# Reading a minibinder's interface with D-ribose pyranase

A phenylalanine on a loop of bacterial D-ribose pyranase marks the site for this 93-residue minibinder, with a proline and a tyrosine close by. Every structure and outcome here is computed, so even a convincing effect on binding remains a prediction.

Target sequence: MKKAALINSHISGVIAEMGHTERLTIVDAGFPVGDQVKRIDLALKKDVPRFMETLEAVLTELQVEEVTIANETKESNPVFYEEILSCLKKHNPKIHIREVIHENLKLEAAKSKAIVRTGEYTPFANVILKSGVVF

Starting binder: GHHHLEDGDELTPEEIFRMGYQVHDIFVEENKGKLSEKEVSKKIGRATRRLMESENFKDAAEVLKKYMIGKDAKRLLKILAKLREEMEKAQNQ

The two are predicted to dock like this:
């Protein structure tokens, strides 16, 4: 069995294939995932899985140099926003934080290697994770 | 029979979650070319925050009227009522 906290083979497979600057996006249950991007749909029911537990699991395997998050996340739920930042900084204290409007986040997310959909019922619970180098 | 939304009807977390994204779409459309994208984004965030604190349809409608531009209270109420109907149909399937 895998030793790490992330055991989902589809997500781990995408991470293993990602090169520097490629992106993995994690989204809430309501985020539109288009037909042109790989969809990894984890949503089972309301808040299962939650966004934060999915993010934590992904960060055990993916080296992230930059996160893109919506301005709406910070304005609508500053506590949740700070939880996301705290989690990211724990794994990379030098992470670059990029804030954009939700409309632009949707456009950029479509360019990701994959979009991981959670069951999260918090609006604007979405991040784009840009892969760094492990060396 | 037909179901009608009443001002005192409770909002479910699913209704609040979906309304947050509907508010976004309305604000973007209404302010296109009138306000900066950053100002619109900020209004959306603030309105969504207050909506998440709402307990019933009347409170949610008042939050949306406070943060909407123009005289769209009736439009907002129609959108909320339609959202409620769609959620009820999904639950009955």
């Amino acid at each position: 069995m895998k030793k790490a906290a992330l055991i989902n083979s589809h997500i781990s497979g995408v991470i293993a294939e990602m090169g520097h600057t490629e992106r993995l996006t994690i989204v809430d249950a309501g985020f539109p995932v288009g037909d042109q991007v790989k969809r990894i749909d984890l949503a089972l029911k309301k808040d299962v899985p939650r966004f934060m537990e999915t993010l934590e699991a992904v960060l055990t395997e993916l080296q992230v140099e930059e996160v893109t998050i919506a301005n709406e996340t910070k304005e609508s739920n500053p506590v949740f926003y700070e939880e996301i930042l705290s989690c990211l900084k724990k794994h990379n204290p030098k992470i670059h934080i990029r804030e954009v409007i939700h409309e632009n986040l949707k456009l950029e997310a479509a360019k990701s290697k994959a979009i991981v959909r959670t069951g999260e019922y918090t609006p604007f619970a979405n991040v784009i994770l840009k892969s760094g180098v492990v060396f | 029979g037909h179901h009608h939304l009443e001002d005192g009807d409770e909002l479910t977390p699913e209704e609040i979650f979906r309304m947050g994204y509907q508010v976004h779409d309305i604000f973007v459309e209404e302010n296109k070319g009138k306000l900066s994208e950053k100002e619109v984004s900020k209004k959306i965030g603030r309105a969504t925050r207050r909506l998440m604190e709402s307990e019933n349809f009347k409170d949610a409608a008042e939050v949306l009227k406070k943060y909407m531009i123009g005289k769209d209270a009736k439009r907002l109420l129609k959108i909320l009522a339609k959202l409620r109907e769609e959620m009820e149909k999904a639950q009955n399937q």

The binder's first helix lies against the target's Asp28 to Gly30, His102, Glu103 and Tyr121 to Phe124. Its second helix meets the target's Glu72, Glu75, Ser76, Pro78 and Ile101, and also reaches Pro123 and Phe124. All mutations are in the binder, and each trial is compared with the parent sequence, the best design so far.

## Trial 1

Q: What does p.Phe17Leu + p.Gly20Ser + p.Glu37Asp + p.Thr48Val do to the starting binder?

A: It is predicted to bind far better and becomes the parent sequence. In the first helix, Leu17 keeps phenylalanine's contacts with the target's Ala29, Gly30, Tyr121 and Pro123, giving up Asp28 and Thr122, while Ser20 adds packing on Pro123. In the second, Asp37 still meets the target's Ile101, and Val48 replaces threonine's hydroxyl with a methyl against Ser76, Pro123 and Phe124. Binder Arg46 loses its salt bridge to Glu75. A closer nonpolar fit around the target's Pro123 may explain the gain, but no single mutation can be credited.

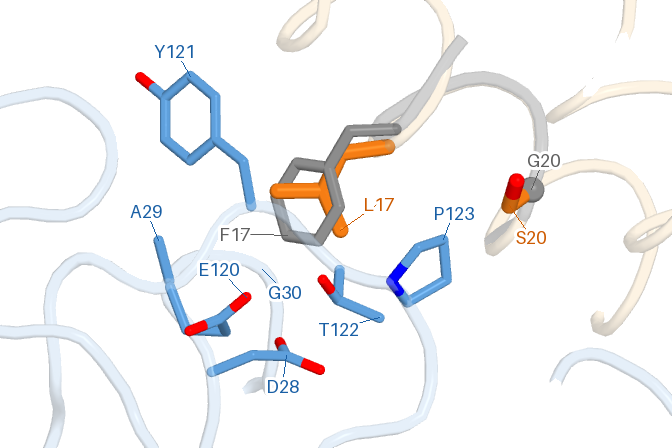
p.Phe17Leu + p.Gly20Ser near target Gly30, Tyr121 and Pro123, with old side chains gray, new ones orange and target residues blue. Only one of the repeated predictions is pictured each time, with dashes for its possible hydrogen bonds; some don't hold up in repeat predictions, and the text doesn't count them.

## Trial 2

Q: How does p.Tyr21Gln + p.Val48Phe compare?

A: It ranks far lower and is dropped, with no reliable placement on the target. In the parent sequence, Tyr21 hydrogen-bonds to the target's Asp28, Asn126 and Phe124 backbone while packing against Gly30 and His102. Glutamine lacks that ring and reach, and phenylalanine may be too bulky for Val48's place. Either could be responsible.

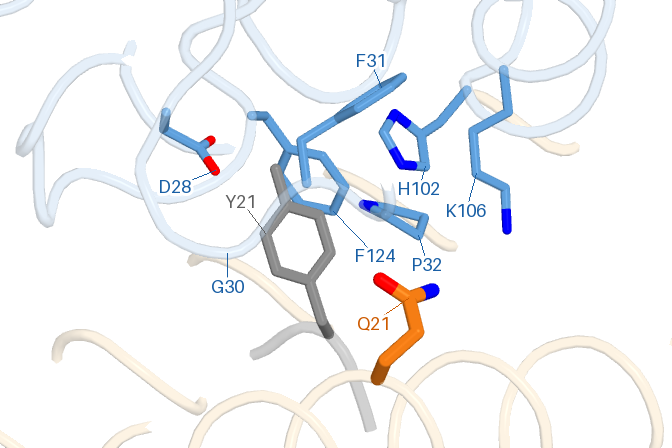
p.Tyr21Gln, laid onto the parent sequence's pose, near target Asp28, His102 and Phe124.

## Trial 3

Q: What follows from p.Asn56Ser + p.Leu83Met?

A: Predicted binding is better, and this becomes the parent sequence. Neither binder position, 56 in a loop or 83 in the fourth helix, touches the target consistently before or after. The contacts do not explain the gain.

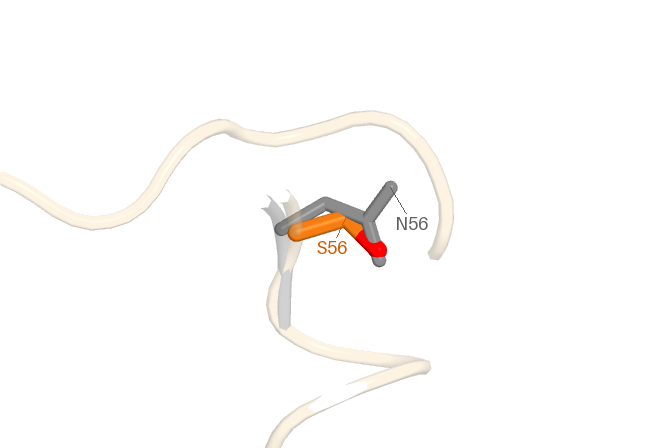
p.Asn56Ser, with no target residue close enough to draw.

## Trial 4

Q: Where does p.Leu5Phe + p.Arg46Lys rank?

A: It ranks about level, so the parent sequence stays. Binder loop position 5 has no lasting target contact with either residue. At 46, lysine keeps arginine's positive charge and likewise only grazes the target's Glu75.

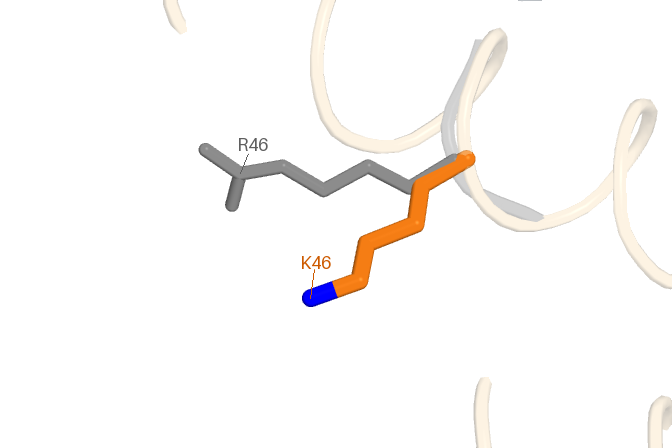
p.Arg46Lys, with no target residue near enough to appear.

## Trial 5

Q: What is the effect of p.Leu17Val + p.Met52Gln?

A: The variant is predicted to bind far worse and is discarded. The shorter Val17 touches the target's Tyr121 and Thr122 but loses Ala29, Gly30 and Pro123. Gln52, in the second helix, stays on the target's Pro123 and hydrogen-bonds to the Ser76 backbone. That bond apparently cannot offset the loss of nonpolar packing.

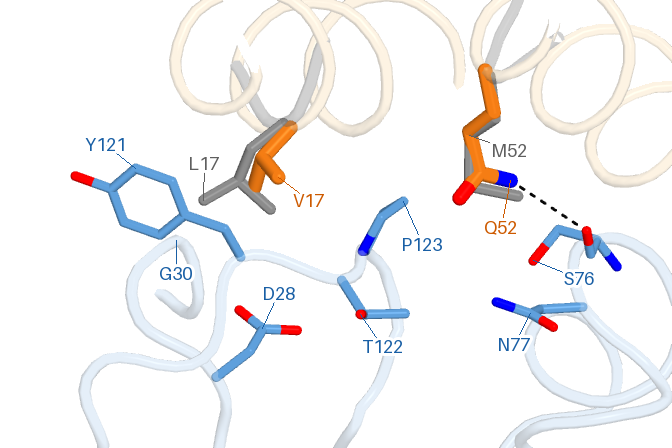
p.Leu17Val + p.Met52Gln near target Gly30, Ser76, Tyr121 and Pro123.

## Trial 6

Q: How does p.His24Phe fare?

A: It ranks lower and is not kept. Binder His24, in the first helix, rests on the target's His102, Glu103 and Phe124. Phenylalanine keeps these and adds Glu72 and Ile101, while binder Val28 loses Glu103. Histidine's polar ring may suit the neighboring glutamates better than a wholly nonpolar one, despite touching less.

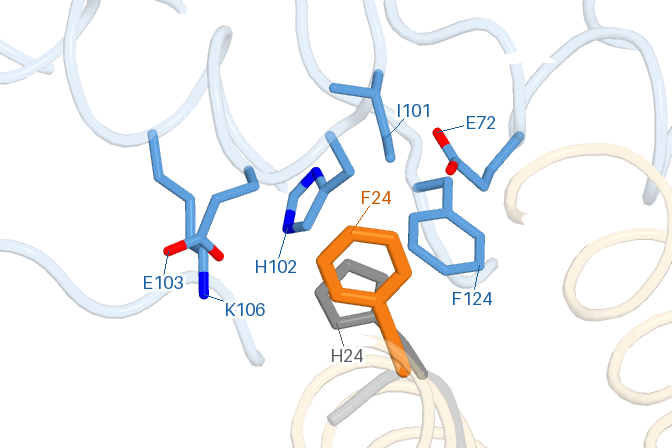
p.His24Phe among target Glu72, Ile101, His102, Glu103 and Phe124.

## Trial 7

Q: What happens with p.Leu17Pro + p.Ile44Val + p.Val48Thr + p.Arg49Met?

A: Predicted binding is far worse, and the parent sequence stands. No dependable complex emerges. Proline may disrupt the first helix, valine shortens the side chain lying on the target's Glu72 and Phe124, threonine restores a hydroxyl beside Pro123, and methionine removes the charge next to Ser76 and Pro78. Their effects cannot be separated.

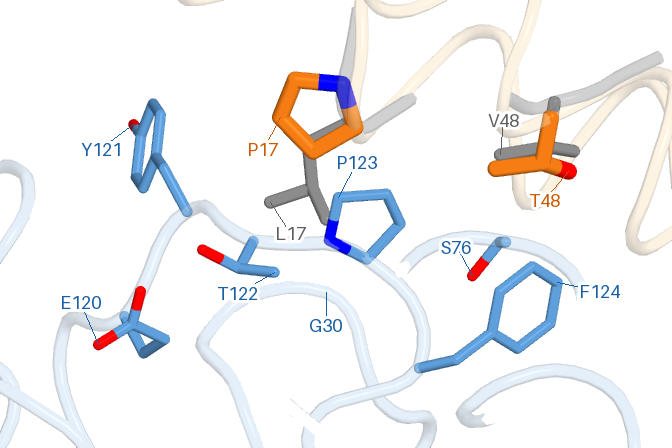
p.Leu17Pro + p.Val48Thr near target Ser76, Tyr121, Pro123 and Phe124.

## Trial 8

Q: How does p.Glu14Tyr + p.Leu17Ala + p.Ser41Arg + p.Gly45Gln rank?

A: It falls far lower and is set aside, its position on the target uncertain. Alanine removes most of Leu17's packing surface. The other mutations add bulk where binder Glu14 meets target Tyr121, Ser41 meets Asn71 and Glu72, and Gly45 skims Glu75 and Ser76. A cavity, crowding or both could be at work.

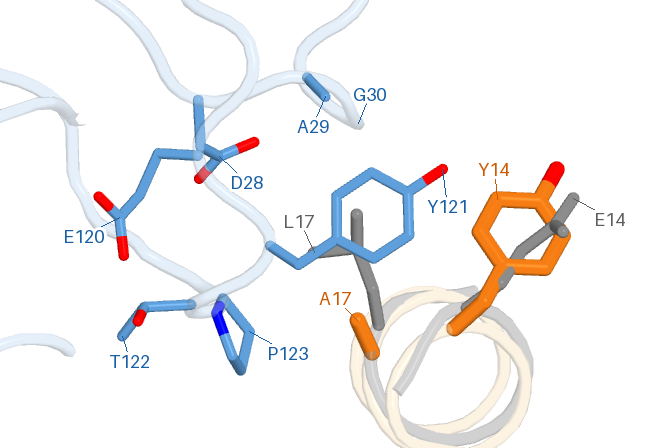
p.Glu14Tyr + p.Leu17Ala near target Ala29, Gly30 and Tyr121.

## Trial 9

Q: What does p.Leu17Ile + p.Ile44Tyr do?

A: This pair is predicted to bind far worse and is rejected, with no convincing docked arrangement. Isoleucine matches leucine in size but branches nearer the backbone, which may fit poorly between the target's Gly30 and Tyr121. Tyrosine could equally overfill Ile44's place against the target's Glu72 and Phe124.

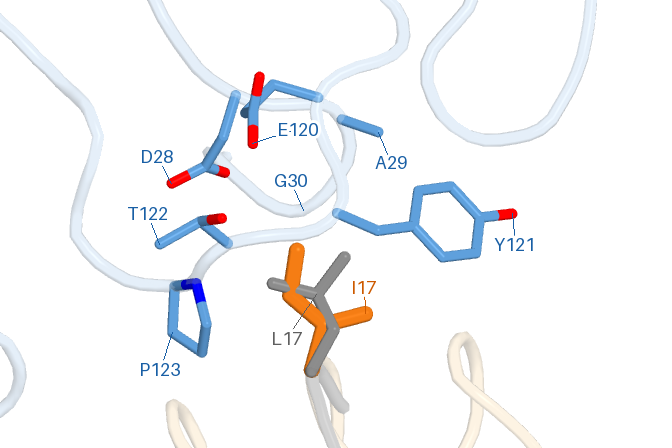
p.Leu17Ile beside target Ala29, Gly30, Tyr121 and Pro123.

## Trial 10

Q: What comes of p.Gly45Leu + p.Met52Phe?

A: It ranks far lower, leaving the parent sequence in place. Its binding mode is unresolved. Both mutations enlarge second-helix residues facing the target's Ser76, and phenylalanine is also stiffer than methionine. Together they may hold the helix away from the surface.

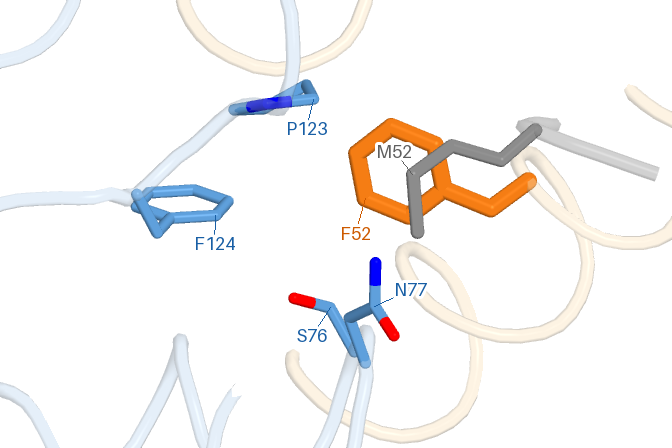
p.Met52Phe near target Ser76, Pro123 and Phe124.

## Trial 11

Q: How does p.Pro13Ser + p.Asp37Glu compare?

A: Predicted binding is essentially unchanged, and neither mutation is adopted. Ser13, in the first helix, meets the target's Lys46 and Tyr121 as proline does, and Glu37 still meets Ile101. Restoring the starting glutamate at no evident cost suggests that Asp37 is not the main source of the gain in trial 1.

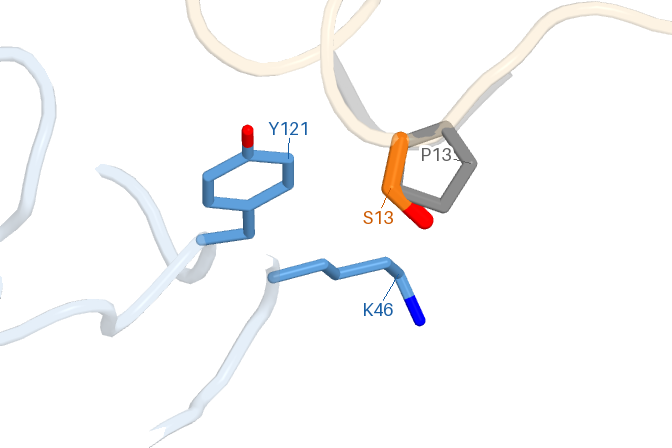
p.Pro13Ser beside target Lys46 and Tyr121.

## Trial 12

Q: What is the result of p.Phe57Tyr?

A: It ranks higher and takes over as the parent sequence. The mutation adds a hydroxyl in the binder's third helix, where neither ring makes sustained contact with the target. An effect on the binder's own fold is possible, but the interface offers no explanation.

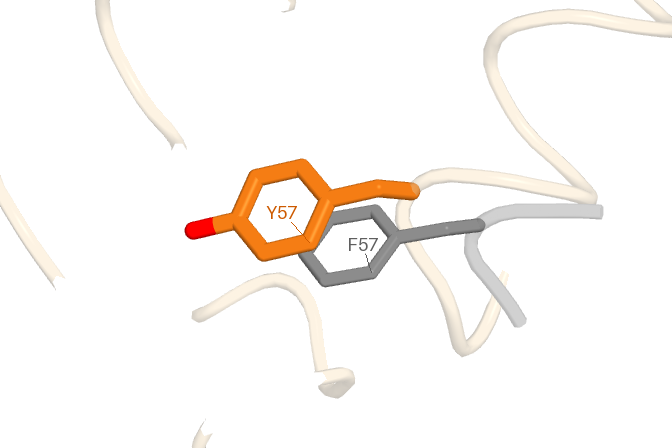
p.Phe57Tyr, with no target residue within drawing range.

## Trial 13

Q: How does p.Ser20Asp + p.His24Phe + p.Asp25Ser + p.Lys32Ser fare?

A: It is predicted to bind far worse and is dropped. No trustworthy complex is obtained. Asp20 would put a charge against the target's nonpolar Pro123, and Phe24 already ranks lower alone. Replacing binder Asp25 removes a like charge near the target's Glu103, but also a salt bridge to Lys106. Binder Lys32, in a loop, only brushes Glu103 in the parent sequence.

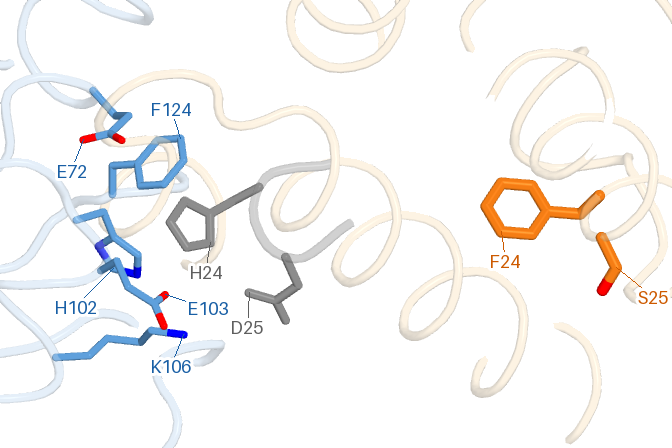
p.His24Phe + p.Asp25Ser, laid onto the parent sequence's pose, near target Glu103, Lys106 and Phe124.

## Trial 14

Q: Where does p.Tyr21Trp + p.Arg49Gly rank?

A: It lands far lower and is not carried forward. Trp21 packs only on the target's Gly30, losing tyrosine's hydrogen bonds to Asp28, Asn126 and the Phe124 backbone. Gly49 gives up the target's Pro78 and scarcely reaches Ser76. Binder His24 gains a hydrogen bond to Glu103, evidently too little compensation. As with glutamine, the missing tyrosine hydroxyl is a likely factor, though neither trial isolates it.

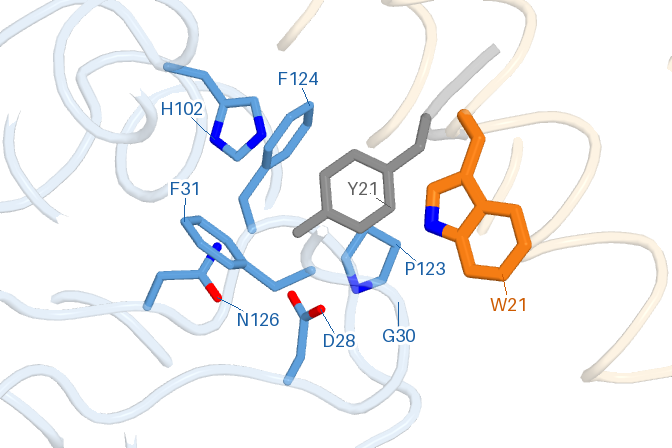
p.Tyr21Trp among target Asp28, Gly30, Phe124 and Asn126.

## Trial 15

Q: What follows from p.Ile44Lys + p.Val48Ala?

A: Binding is predicted to be far worse, so the parent sequence remains. The variant finds no well-defined position. Both original side chains cover the target's Phe124. Lysine might pair with the target's Glu72, but it brings a charge to that ring while alanine withdraws nonpolar surface, probably weakening the patch.

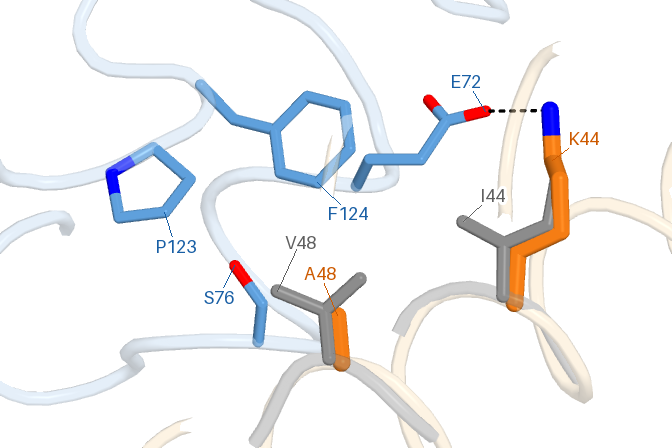
p.Ile44Lys + p.Val48Ala near target Glu72, Pro123 and Phe124.

## Trial 16

Q: What does p.Pro13Tyr + p.His24Pro + p.Ser41Gln + p.Lys42Tyr do?

A: It ranks far lower and is discarded, without a credible fit to the target. Pro24 removes the ring lying on the target's His102 and Phe124 and may kink the first helix. Binder positions 13 and 41 also grow, beside the target's Tyr121 and Glu72 respectively, and 42 loses its charge near Glu75. The cause could lie with any of them.

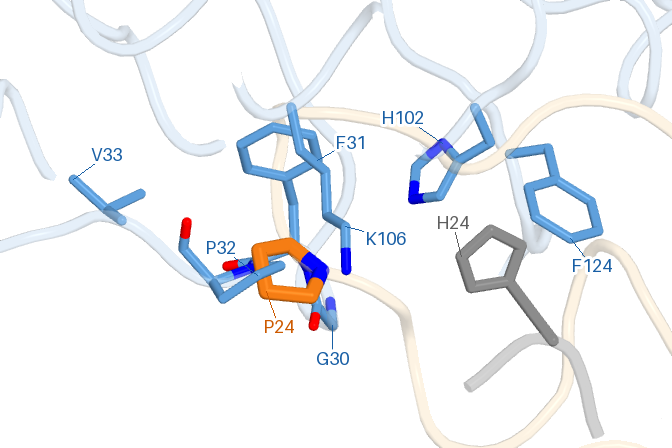
p.His24Pro, laid onto the parent sequence's pose, near target His102, Lys106 and Phe124.

## Trial 17

Q: How does p.His24Phe alone fare now that the parent sequence carries Tyr57?

A: It is predicted to bind far worse and is rejected. Phe24 again extends to the target's Glu72 and Ile101, and binder Ser41 gains a hydrogen bond to Glu72. Binder Val28 again loses Glu103, and Asp25 is no longer near that like charge. The polar ring still seems preferable, though the contacts do not explain the larger drop.

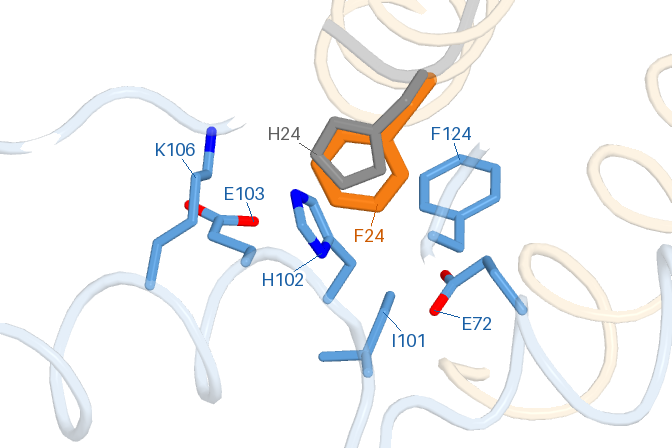
p.His24Phe near target Glu72, His102, Glu103 and Phe124.

## Trial 18

Q: What is the effect of p.Met52Ile?

A: It ranks lower, and methionine stays. Ile52 touches the same target residues, Ser76 and Pro123, and binder Ser41 gains a hydrogen bond to Asn71, so the contacts reveal no clear cause. A flexible, nonpolar chain may fit best here, consistent with the glutamine and phenylalanine variants.

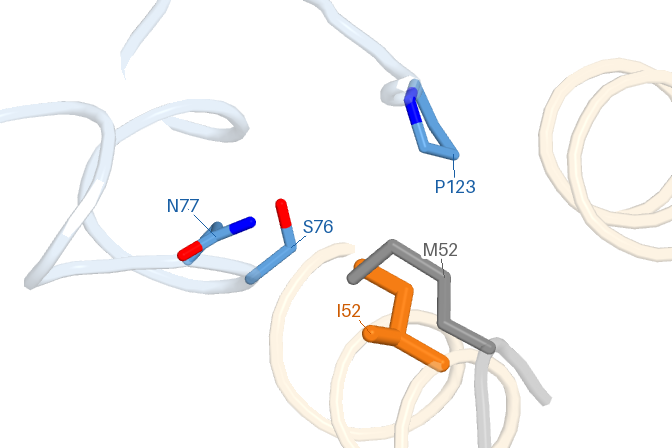
p.Met52Ile beside target Ser76, Asn77 and Pro123.

## The resulting design

The best design, from trial 12, carries p.Phe17Leu + p.Gly20Ser + p.Glu37Asp + p.Thr48Val + p.Asn56Ser + p.Phe57Tyr + p.Leu83Met. It ranks far higher than the starting binder, with a confidently modelled interface.

Final binder: GHHHLEDGDELTPEEILRMSYQVHDIFVEENKGKLSDKEVSKKIGRAVRRLMESESYKDAAEVLKKYMIGKDAKRLLKILAKMREEMEKAQNQ

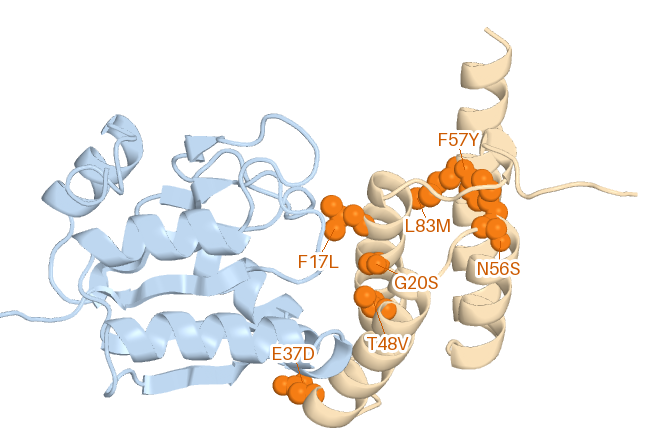
The final complex, with the target pale blue, the binder pale orange and side chains that differ from the start as orange spheres.

## What this target wants

The predictions favor close, mostly nonpolar packing around the target's Pro123 and Phe124. On the binder, that means leucine at 17, a small uncharged residue such as serine at 20, medium-sized aliphatic side chains at Ile44 and Val48, and flexible methionine at 52. They also favor Tyr21, whose hydrogen bonds reach the target's Asp28, Asn126 and Phe124 backbone, and polar His24 beside the target's His102 and Glu103. Only the preferences at interface positions 24 and 52 are tested by single mutations.

Binder positions 13, 37 and 46 appear tolerant of the substitutions in the level-ranking trials. Ser56 with Met83, and Tyr57, improve predicted binding without steady target contact.

The predictions argue against proline within the first helix at 17 or 24, phenylalanine at 24, charge against the target's Pro123 and Phe124, and added bulk at binder positions 44, 45 and 48. Here, an extra contact or hydrogen bond does not by itself mean better predicted binding.